Client: The target is a DUF2378 family protein from Polyangium: MQAVEPGRVVSKVRSLDELVGAHPESLRRIYAAGSALDPSSIGEGRGRVLALVAAPGAFLAVRSLVRLLATDLLPWEGKAIESEIGWNLLKGGRRVAPFRVERAESSLDGGPTLVFRYDDPAQGHAWPVRALRDELRSITPGLGIGPVIFDQGGAPRVIAWWGLSFSR
The starting minibinder is: GAKKYLEKIVAAYLDLGGKKIAAVFLLAIDDPEKARRAIRVLDEIKKNLEKAVEATDDEEEKILTEGHILLVEKIKEFLEEFLEENS

Folding the sequences together gives this model.
Amino acid sequence: MQAVEPGRVVSKVRSLDELVGAHPESLRRIYAAGSALDPSSIGEGRGRVLALVAAPGAFLAVRSLVRLLATDLLPWEGKAIESEIGWNLLKGGRRVAPFRVERAESSLDGGPTLVFRYDDPAQGHAWPVRALRDELRSITPGLGIGPVIFDQGGAPRVIAWWGLSFSR
Amino acid sequence: GAKKYLEKIVAAYLDLGGKKIAAVFLLAIDDPEKARRAIRVLDEIKKNLEKAVEATDDEEEKILTEGHILLVEKIKEFLEEFLEENS
């Protein structure tokens, strides 16, 4: 099953693995129906790349790539959220690529969302990393998904979809 | 224009995915046979991505899909380096 239908049957999605390789438009609909998150409710979470945005004819190929990335071959394990700062987690608990955490409006639909920003000068990310932004909404208790956005000069583009599994 | 902006999107994707993914793949790969299997899968993925690039008329779709080809190539490079160092 490629994707769970978005909407009101929240209990059907039990893990991010059910969403790995889903079509980006399905993930967009699930995200649109999601709820705002309190960053204090996340702590440490296990992450997944769910989809990569590409030409329609590439869907099966990028789905295969996404599934390969969901194995032990991808050492990114997830994220840790500490109030207004978060970190990406690698195997062994190593913290890399810090980001700022804020509640803001989604660049996709203007609704409330949790935003991870890579553009804080104090964290010192170089271009193009500082142009990256993640958004995250809860889709069931302990599971969130959202877009990975590249935003240069006010023209945001969704380039991937990701998710986080965390304790409530 | 738009084409120059889209090339920057691909560069951001490759910088984040290529450099950081490669370093972390080398730390996570502990088995030459896993690396060989991953390379075979990546070769097949690349073939299909190339077909999709040839099939699309949309420049944004083309640039994004070419970005995934470059990511696949970068991952393969690091897996091949692992194999050379552990053979």

Consultant: Every structure and every effect on binding here is computed, not measured.

Client: How does predicted binding shift, if at all, with the binder's Asn48 to Ile?

Consultant: It shifts downward. Asn48, in the first helix, only grazes target Ala61, and with Ile the complex has no reliable placement. So marginal a contact doesn't explain the drop. The starting design remains the incumbent.

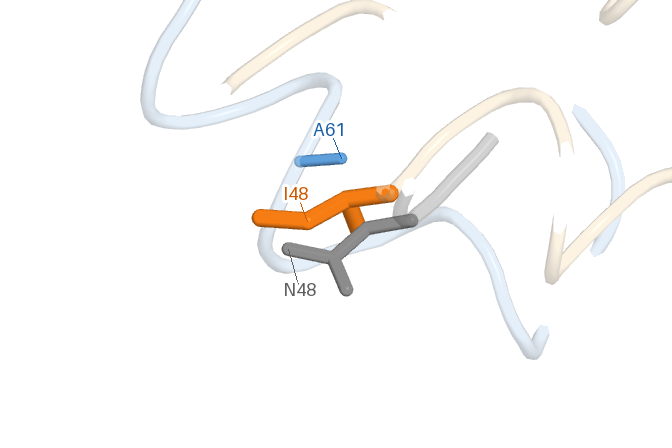
Asn48 to Ile near target Ala61, with the old side chain gray, the new one orange and the target's residues blue. Throughout, dashed lines are the polar contacts of just the one model drawn; the text follows the consensus of the predictions, so the two can differ.

Client: Tell me if Leu49 to Lys with Glu60 to Ala compromises binding.

Consultant: Yes, predicted binding is badly compromised. Leu49 rests on target Ala61, and Glu60, in the second helix, forms a salt bridge with target Arg157. The variant has no dependable pose. Adding charge at a nonpolar contact or removing the bridge could each be responsible.

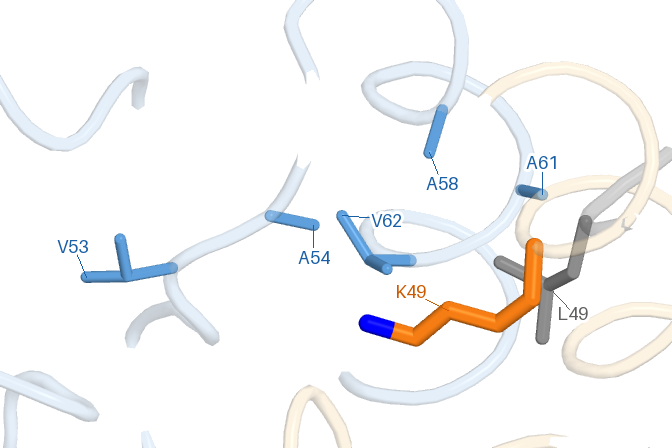
Leu49 to Lys, laid onto the earlier pose, with target Val53, Ala54, Ala58, Ala61 and Val62.

Client: In what direction, if any, would Ala38 to Ser with Leu64 to Met move binding?

Consultant: Upward, by prediction, and this becomes the incumbent. In the first helix, Ala38 brushes target Leu68 and Leu73, while Ser brushes just Leu68. In the second, Met64 lies against target Val53 as Leu did. Flexible Met may fit better, but the contacts show no clear gain, and neither edit can be credited alone.

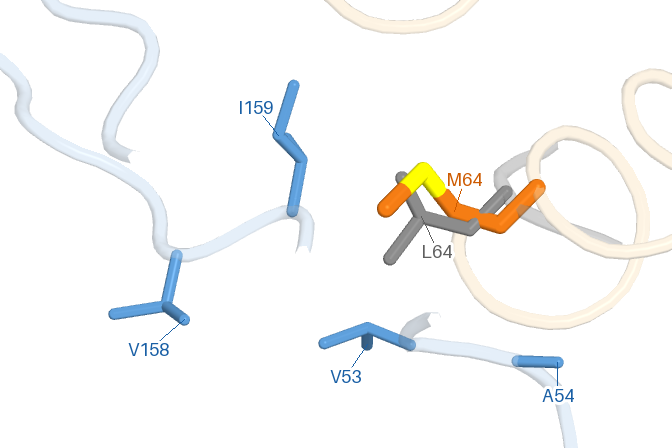
Leu64 to Met with target Val53, Ala54, Val158 and Ile159.

Client: How does binding shift with Leu42 to Met?

Consultant: The prediction falls steeply. Leu42, in the first helix, sits against target Leu68, and Met leaves the placement uncertain. Both are hydrophobic, so Leu's branched shape probably matters.

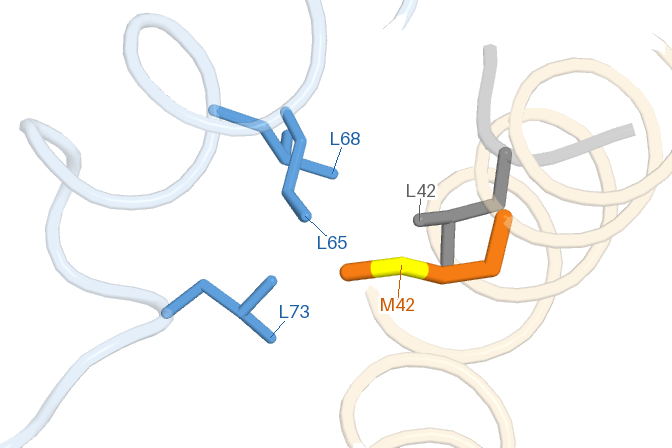
Leu42 to Met with target Leu65, Leu68 and Leu73.

Client: Does Ala28 to Val with Ile45 to Gly compromise binding?

Consultant: Yes, severely, in the model. Ala28, on the second strand, touches target Lys91, and Ile45, in the first helix, nestles among target Ala61, Ser64 and Leu65. No convincing pose remains. Gly removes that packing and tends to loosen helices, though crowding by Val may contribute.

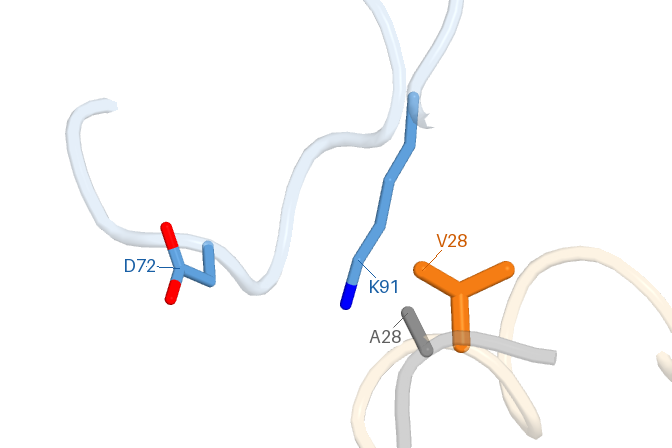
Ala28 to Val, laid onto the earlier pose, with target Asp72 and Lys91.

Client: Which way would Leu49 to Val with Val72 to Met move binding?

Consultant: Far downward, as computed. Leu49 meets target Ala61 and Val72, in the second helix, meets target Leu65, but the variant can't be placed reliably. Shortening one side chain and lengthening the other may spoil the fit along this target helix.

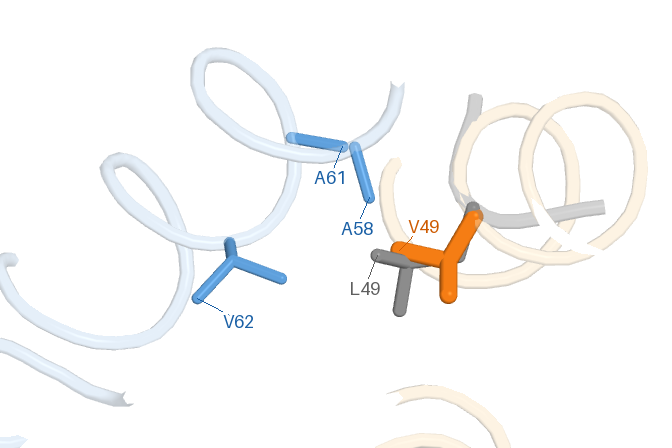
Leu49 to Val with target Ala58, Ala61 and Val62.

Client: Is there a shift with Val24 to Ile and Glu60 to Lys?

Consultant: A large predicted shift downward. Val24, on the second strand, lies against target Pro75 and Leu90, and Glu60 pairs with target Arg157. The pose becomes doubtful. Lys could repel that arginine, but neither Glu60 edit appears alone, so the bridge's importance is an inference.

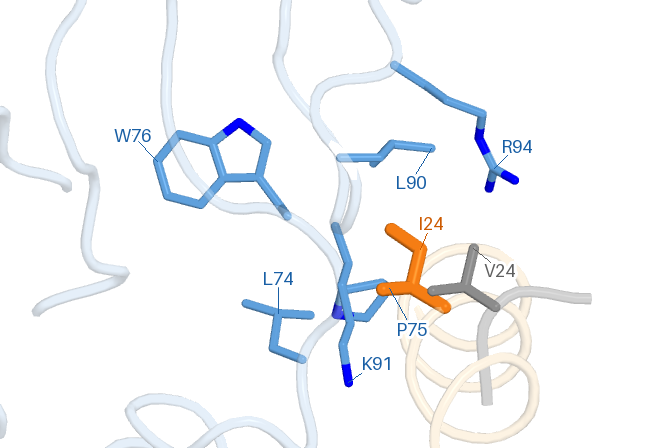
Val24 to Ile, laid onto the earlier pose, with target Leu74, Pro75, Trp76, Leu90, Lys91 and Arg94.

Client: Tell me if Val41 to Met compromises binding.

Consultant: It doesn't; predicted binding strengthens greatly, making this the incumbent. Val41, in the first helix, hardly reaches target Leu68, whereas the longer Met settles against it, plausibly filling a hydrophobic gap. The pose also moves. The binder's Glu7, Leu16 and Ala22 now engage target Arg94, Arg157 and Pro128 respectively, while its Lys8, Ile9 and Ala12 give up contacts.

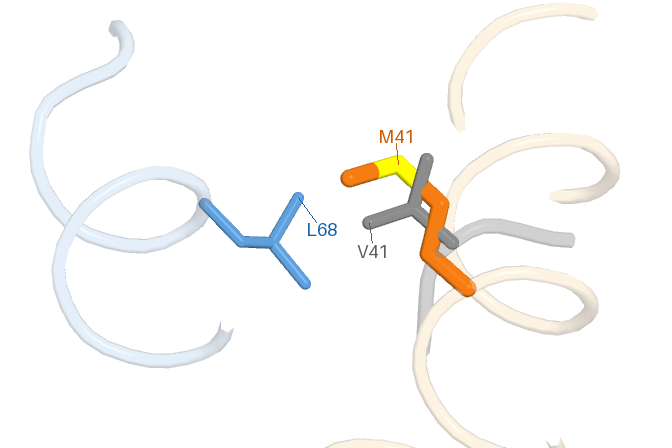
Val41 to Met with target Leu68.

Client: In what direction would Lys20 to Pro move binding?

Consultant: Sharply downward, by prediction. Lys20, on the second strand, skims target Trp127, while Pro keeps no consistent contact. The pose moves, and the new contacts of the binder's Glu7, Leu16 and Ala22 disappear. Proline lacks a backbone NH and may distort the strand.

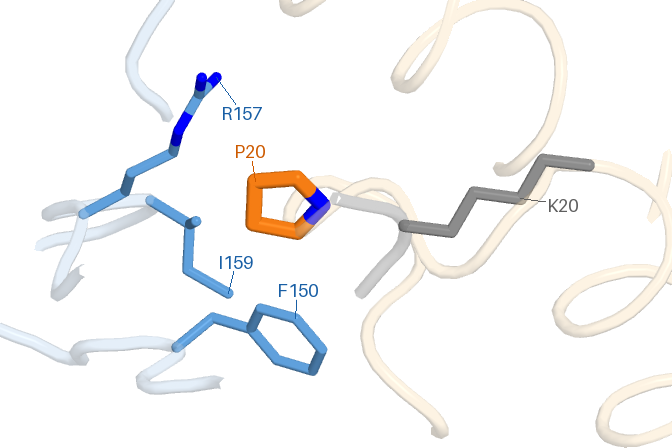
Lys20 to Pro, the old binder laid onto the new pose, with target Phe150, Arg157 and Ile159.

Client: And how does binding shift with Lys20 to Gln?

Consultant: Far downward in the model, with no trustworthy pose. Gln suits a strand, so backbone distortion can't explain both results. Lysine's length or charge may matter near target Trp127, though that contact is faint.

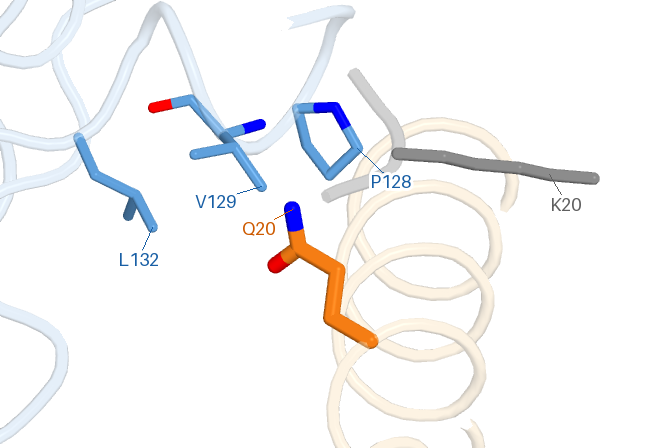
Lys20 to Gln, laid onto the earlier pose, with target Pro128, Val129 and Leu132.

Client: Does Glu61 to Asp compromise binding?

Consultant: No, predicted binding is about the same, and the incumbent stays. The binder's Glu61, in the second helix, touches target Ala55 and Pro56. The shorter Asp keeps only Ala55, suggesting that reaching Pro56 matters little.

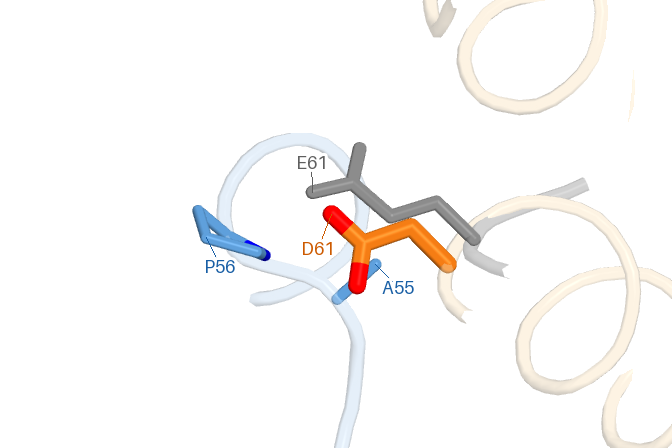
Glu61 to Asp with target Ala55 and Pro56.

Client: Where would Leu16 to Tyr with Leu71 to Val move binding?

Consultant: A long way down, as modelled. Leu16, on the first strand, leans on target Arg157, and Leu71, in the second helix, on target Leu65. Neither replacement holds a contact, and the binder's Phe25 and Leu27 slip off target leucines. Tyr may be too bulky, Val too short, or both.

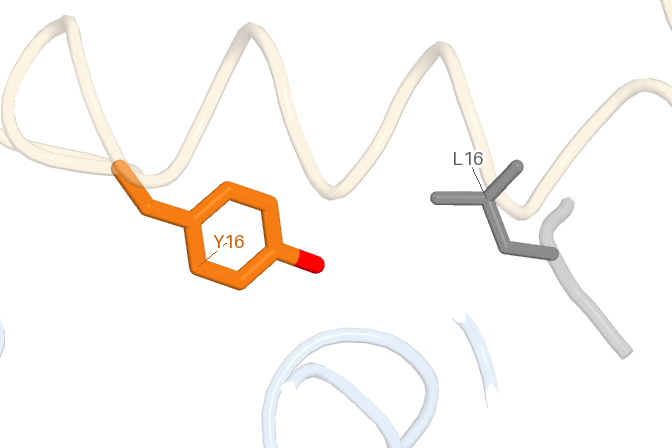
Leu16 to Tyr, the old binder laid onto the new pose, with no target residue close enough to draw.

Client: How does binding shift with Lys19 to Asn and Thr65 to Asn?

Consultant: The prediction drops heavily. The binder's Lys19, on the second strand, grazes target Gln152, and its Thr65, in the second helix, grazes target Ala55 and Ala58. The variant finds no secure placement, which such light contacts don't explain.

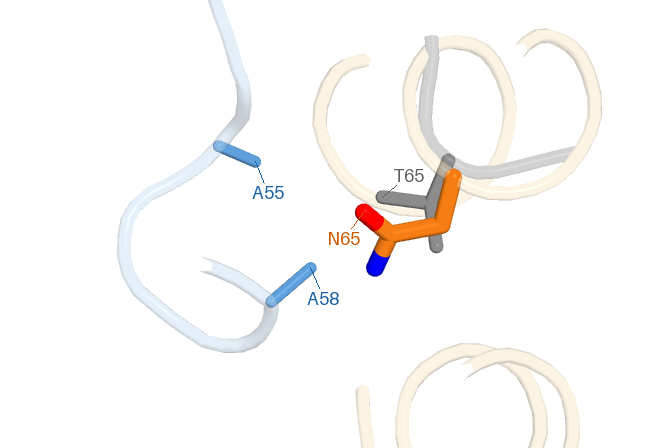
Thr65 to Asn with target Ala55 and Ala58.

Client: Tell me if Glu7 to Gln compromises binding.

Consultant: Yes, predicted binding weakens. Glu7, on the first strand, forms a salt bridge with target Arg94, whereas Gln merely brushes Arg94 and Leu90. Since the two side chains are similar in size, the lost charge is the likely cause.

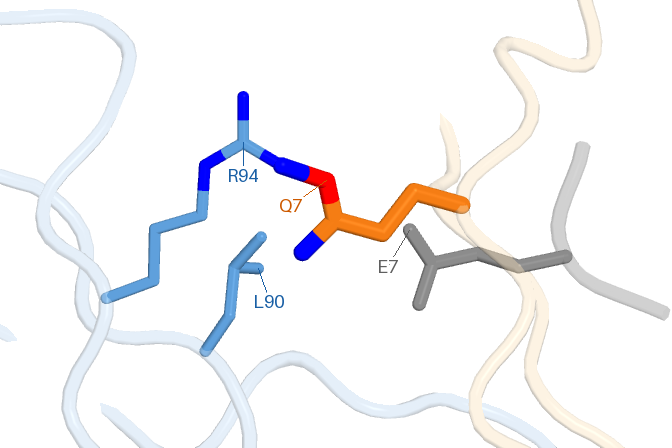
Glu7 to Gln with target Leu90 and Arg94.

Client: In what direction would Ala23 to Tyr move binding?

Consultant: Upward, by prediction, giving a new incumbent. Ala23, on the second strand, has no lasting contact, while Tyr just reaches target Val53 and Ile159. Its ring may help cover that nonpolar patch, though only lightly. Meanwhile the binder's Lys34 trades polar bonds with target Thr71 and Asp72 for simple packing on Asp72.

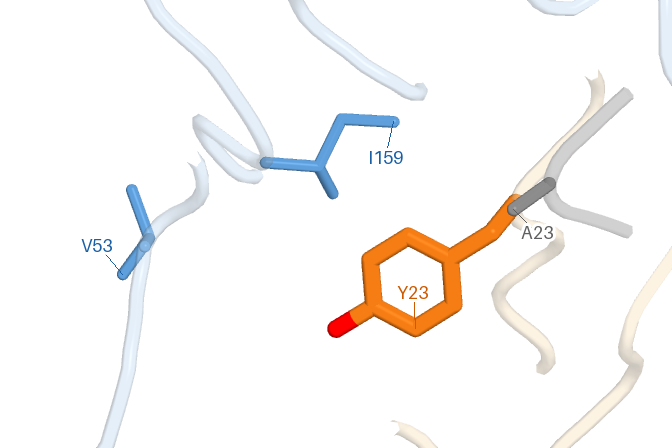
Ala23 to Tyr with target Val53 and Ile159.

Client: On this incumbent, how does binding shift with Lys20 to Pro?

Consultant: Steeply downward, as computed. Lys20 now lies against target Trp127, and Pro only skims target Phe150. The binder's Leu16, Lys19 and Leu27 lose contacts too, suggesting that the strands are unsettled.

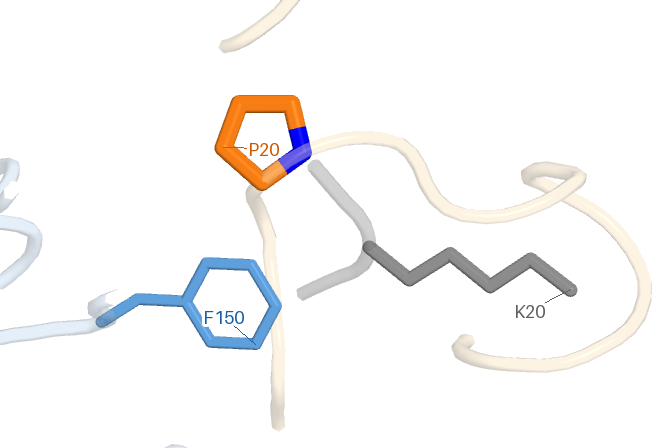
Lys20 to Pro, the old binder laid onto the new pose, with target Phe150.

Client: Does Leu14 to Tyr with Lys20 to Pro compromise binding?

Consultant: No, predicted binding stays about level, and the incumbent stands. Pro20 rests on target Gln152 instead of Trp127, and the binder's Lys34 regains its polar bonds. Against the previous step, Tyr14 appears to offset the proline. Yet neither Leu nor Tyr at this first-strand position steadily touches the target, so the effect is probably indirect.

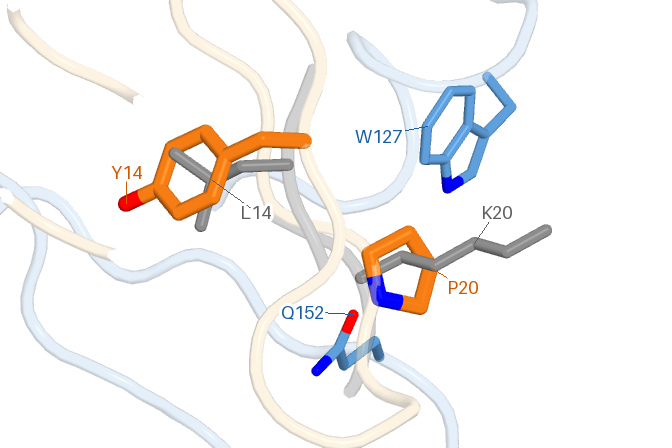
Lys20 to Pro and Leu14 to Tyr with target Trp127 and Gln152.

Client: Which design is best overall?

Consultant: The one carrying Ala23 to Tyr, Ala38 to Ser, Val41 to Met and Leu64 to Met. It is predicted to bind far better than the start, with a confidently modelled interface: GAKKYLEKIVAAYLDLGGKKIAYVFLLAIDDPEKARRSIRMLDEIKKNLEKAVEATDDEEEKIMTEGHILLVEKIKEFLEEFLEENS

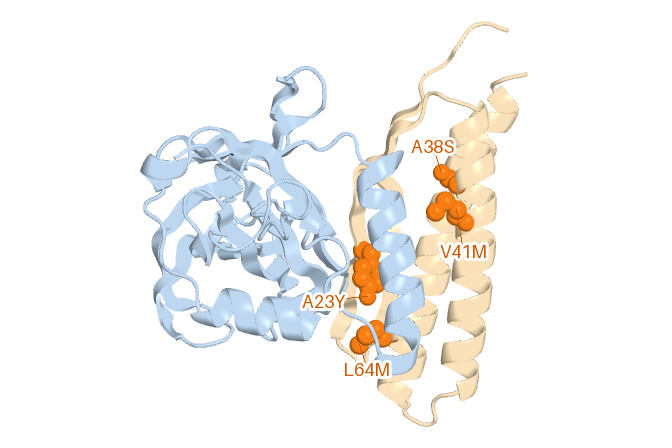
The final complex, target pale blue and binder pale orange, with side chains that differ from the start as orange spheres.

Client: What does this target want from a binder?

Consultant: The predictions favor closely fitted hydrophobic side chains along the target helix bearing Ala61, Leu65 and Leu68. The binder supplies Met41, Leu42, Ile45, Leu49, Leu71 and Val72, with Met41 the clearest gain. Its Phe25, Leu26 and Leu27 cover target Leu69, Leu73, Leu74 and Pro75, and its Ala28 bonds backbone to backbone with Leu73. Near target Val53, the binder's Met64, His68 and an aromatic residue at 23 fit.

They also favor acidic binder residues facing the target's arginines, Glu7 for Arg94 and, less certainly, Glu60 for Arg157, plus Lys20 beside target Trp127. They disfavor neutralizing Glu7, Ile at 48, Gln at 20, and Pro at 20 without Tyr14. Avoid treating hydrophobic residues as interchangeable: Met improves predicted binding at position 41 and sharply weakens it at 42.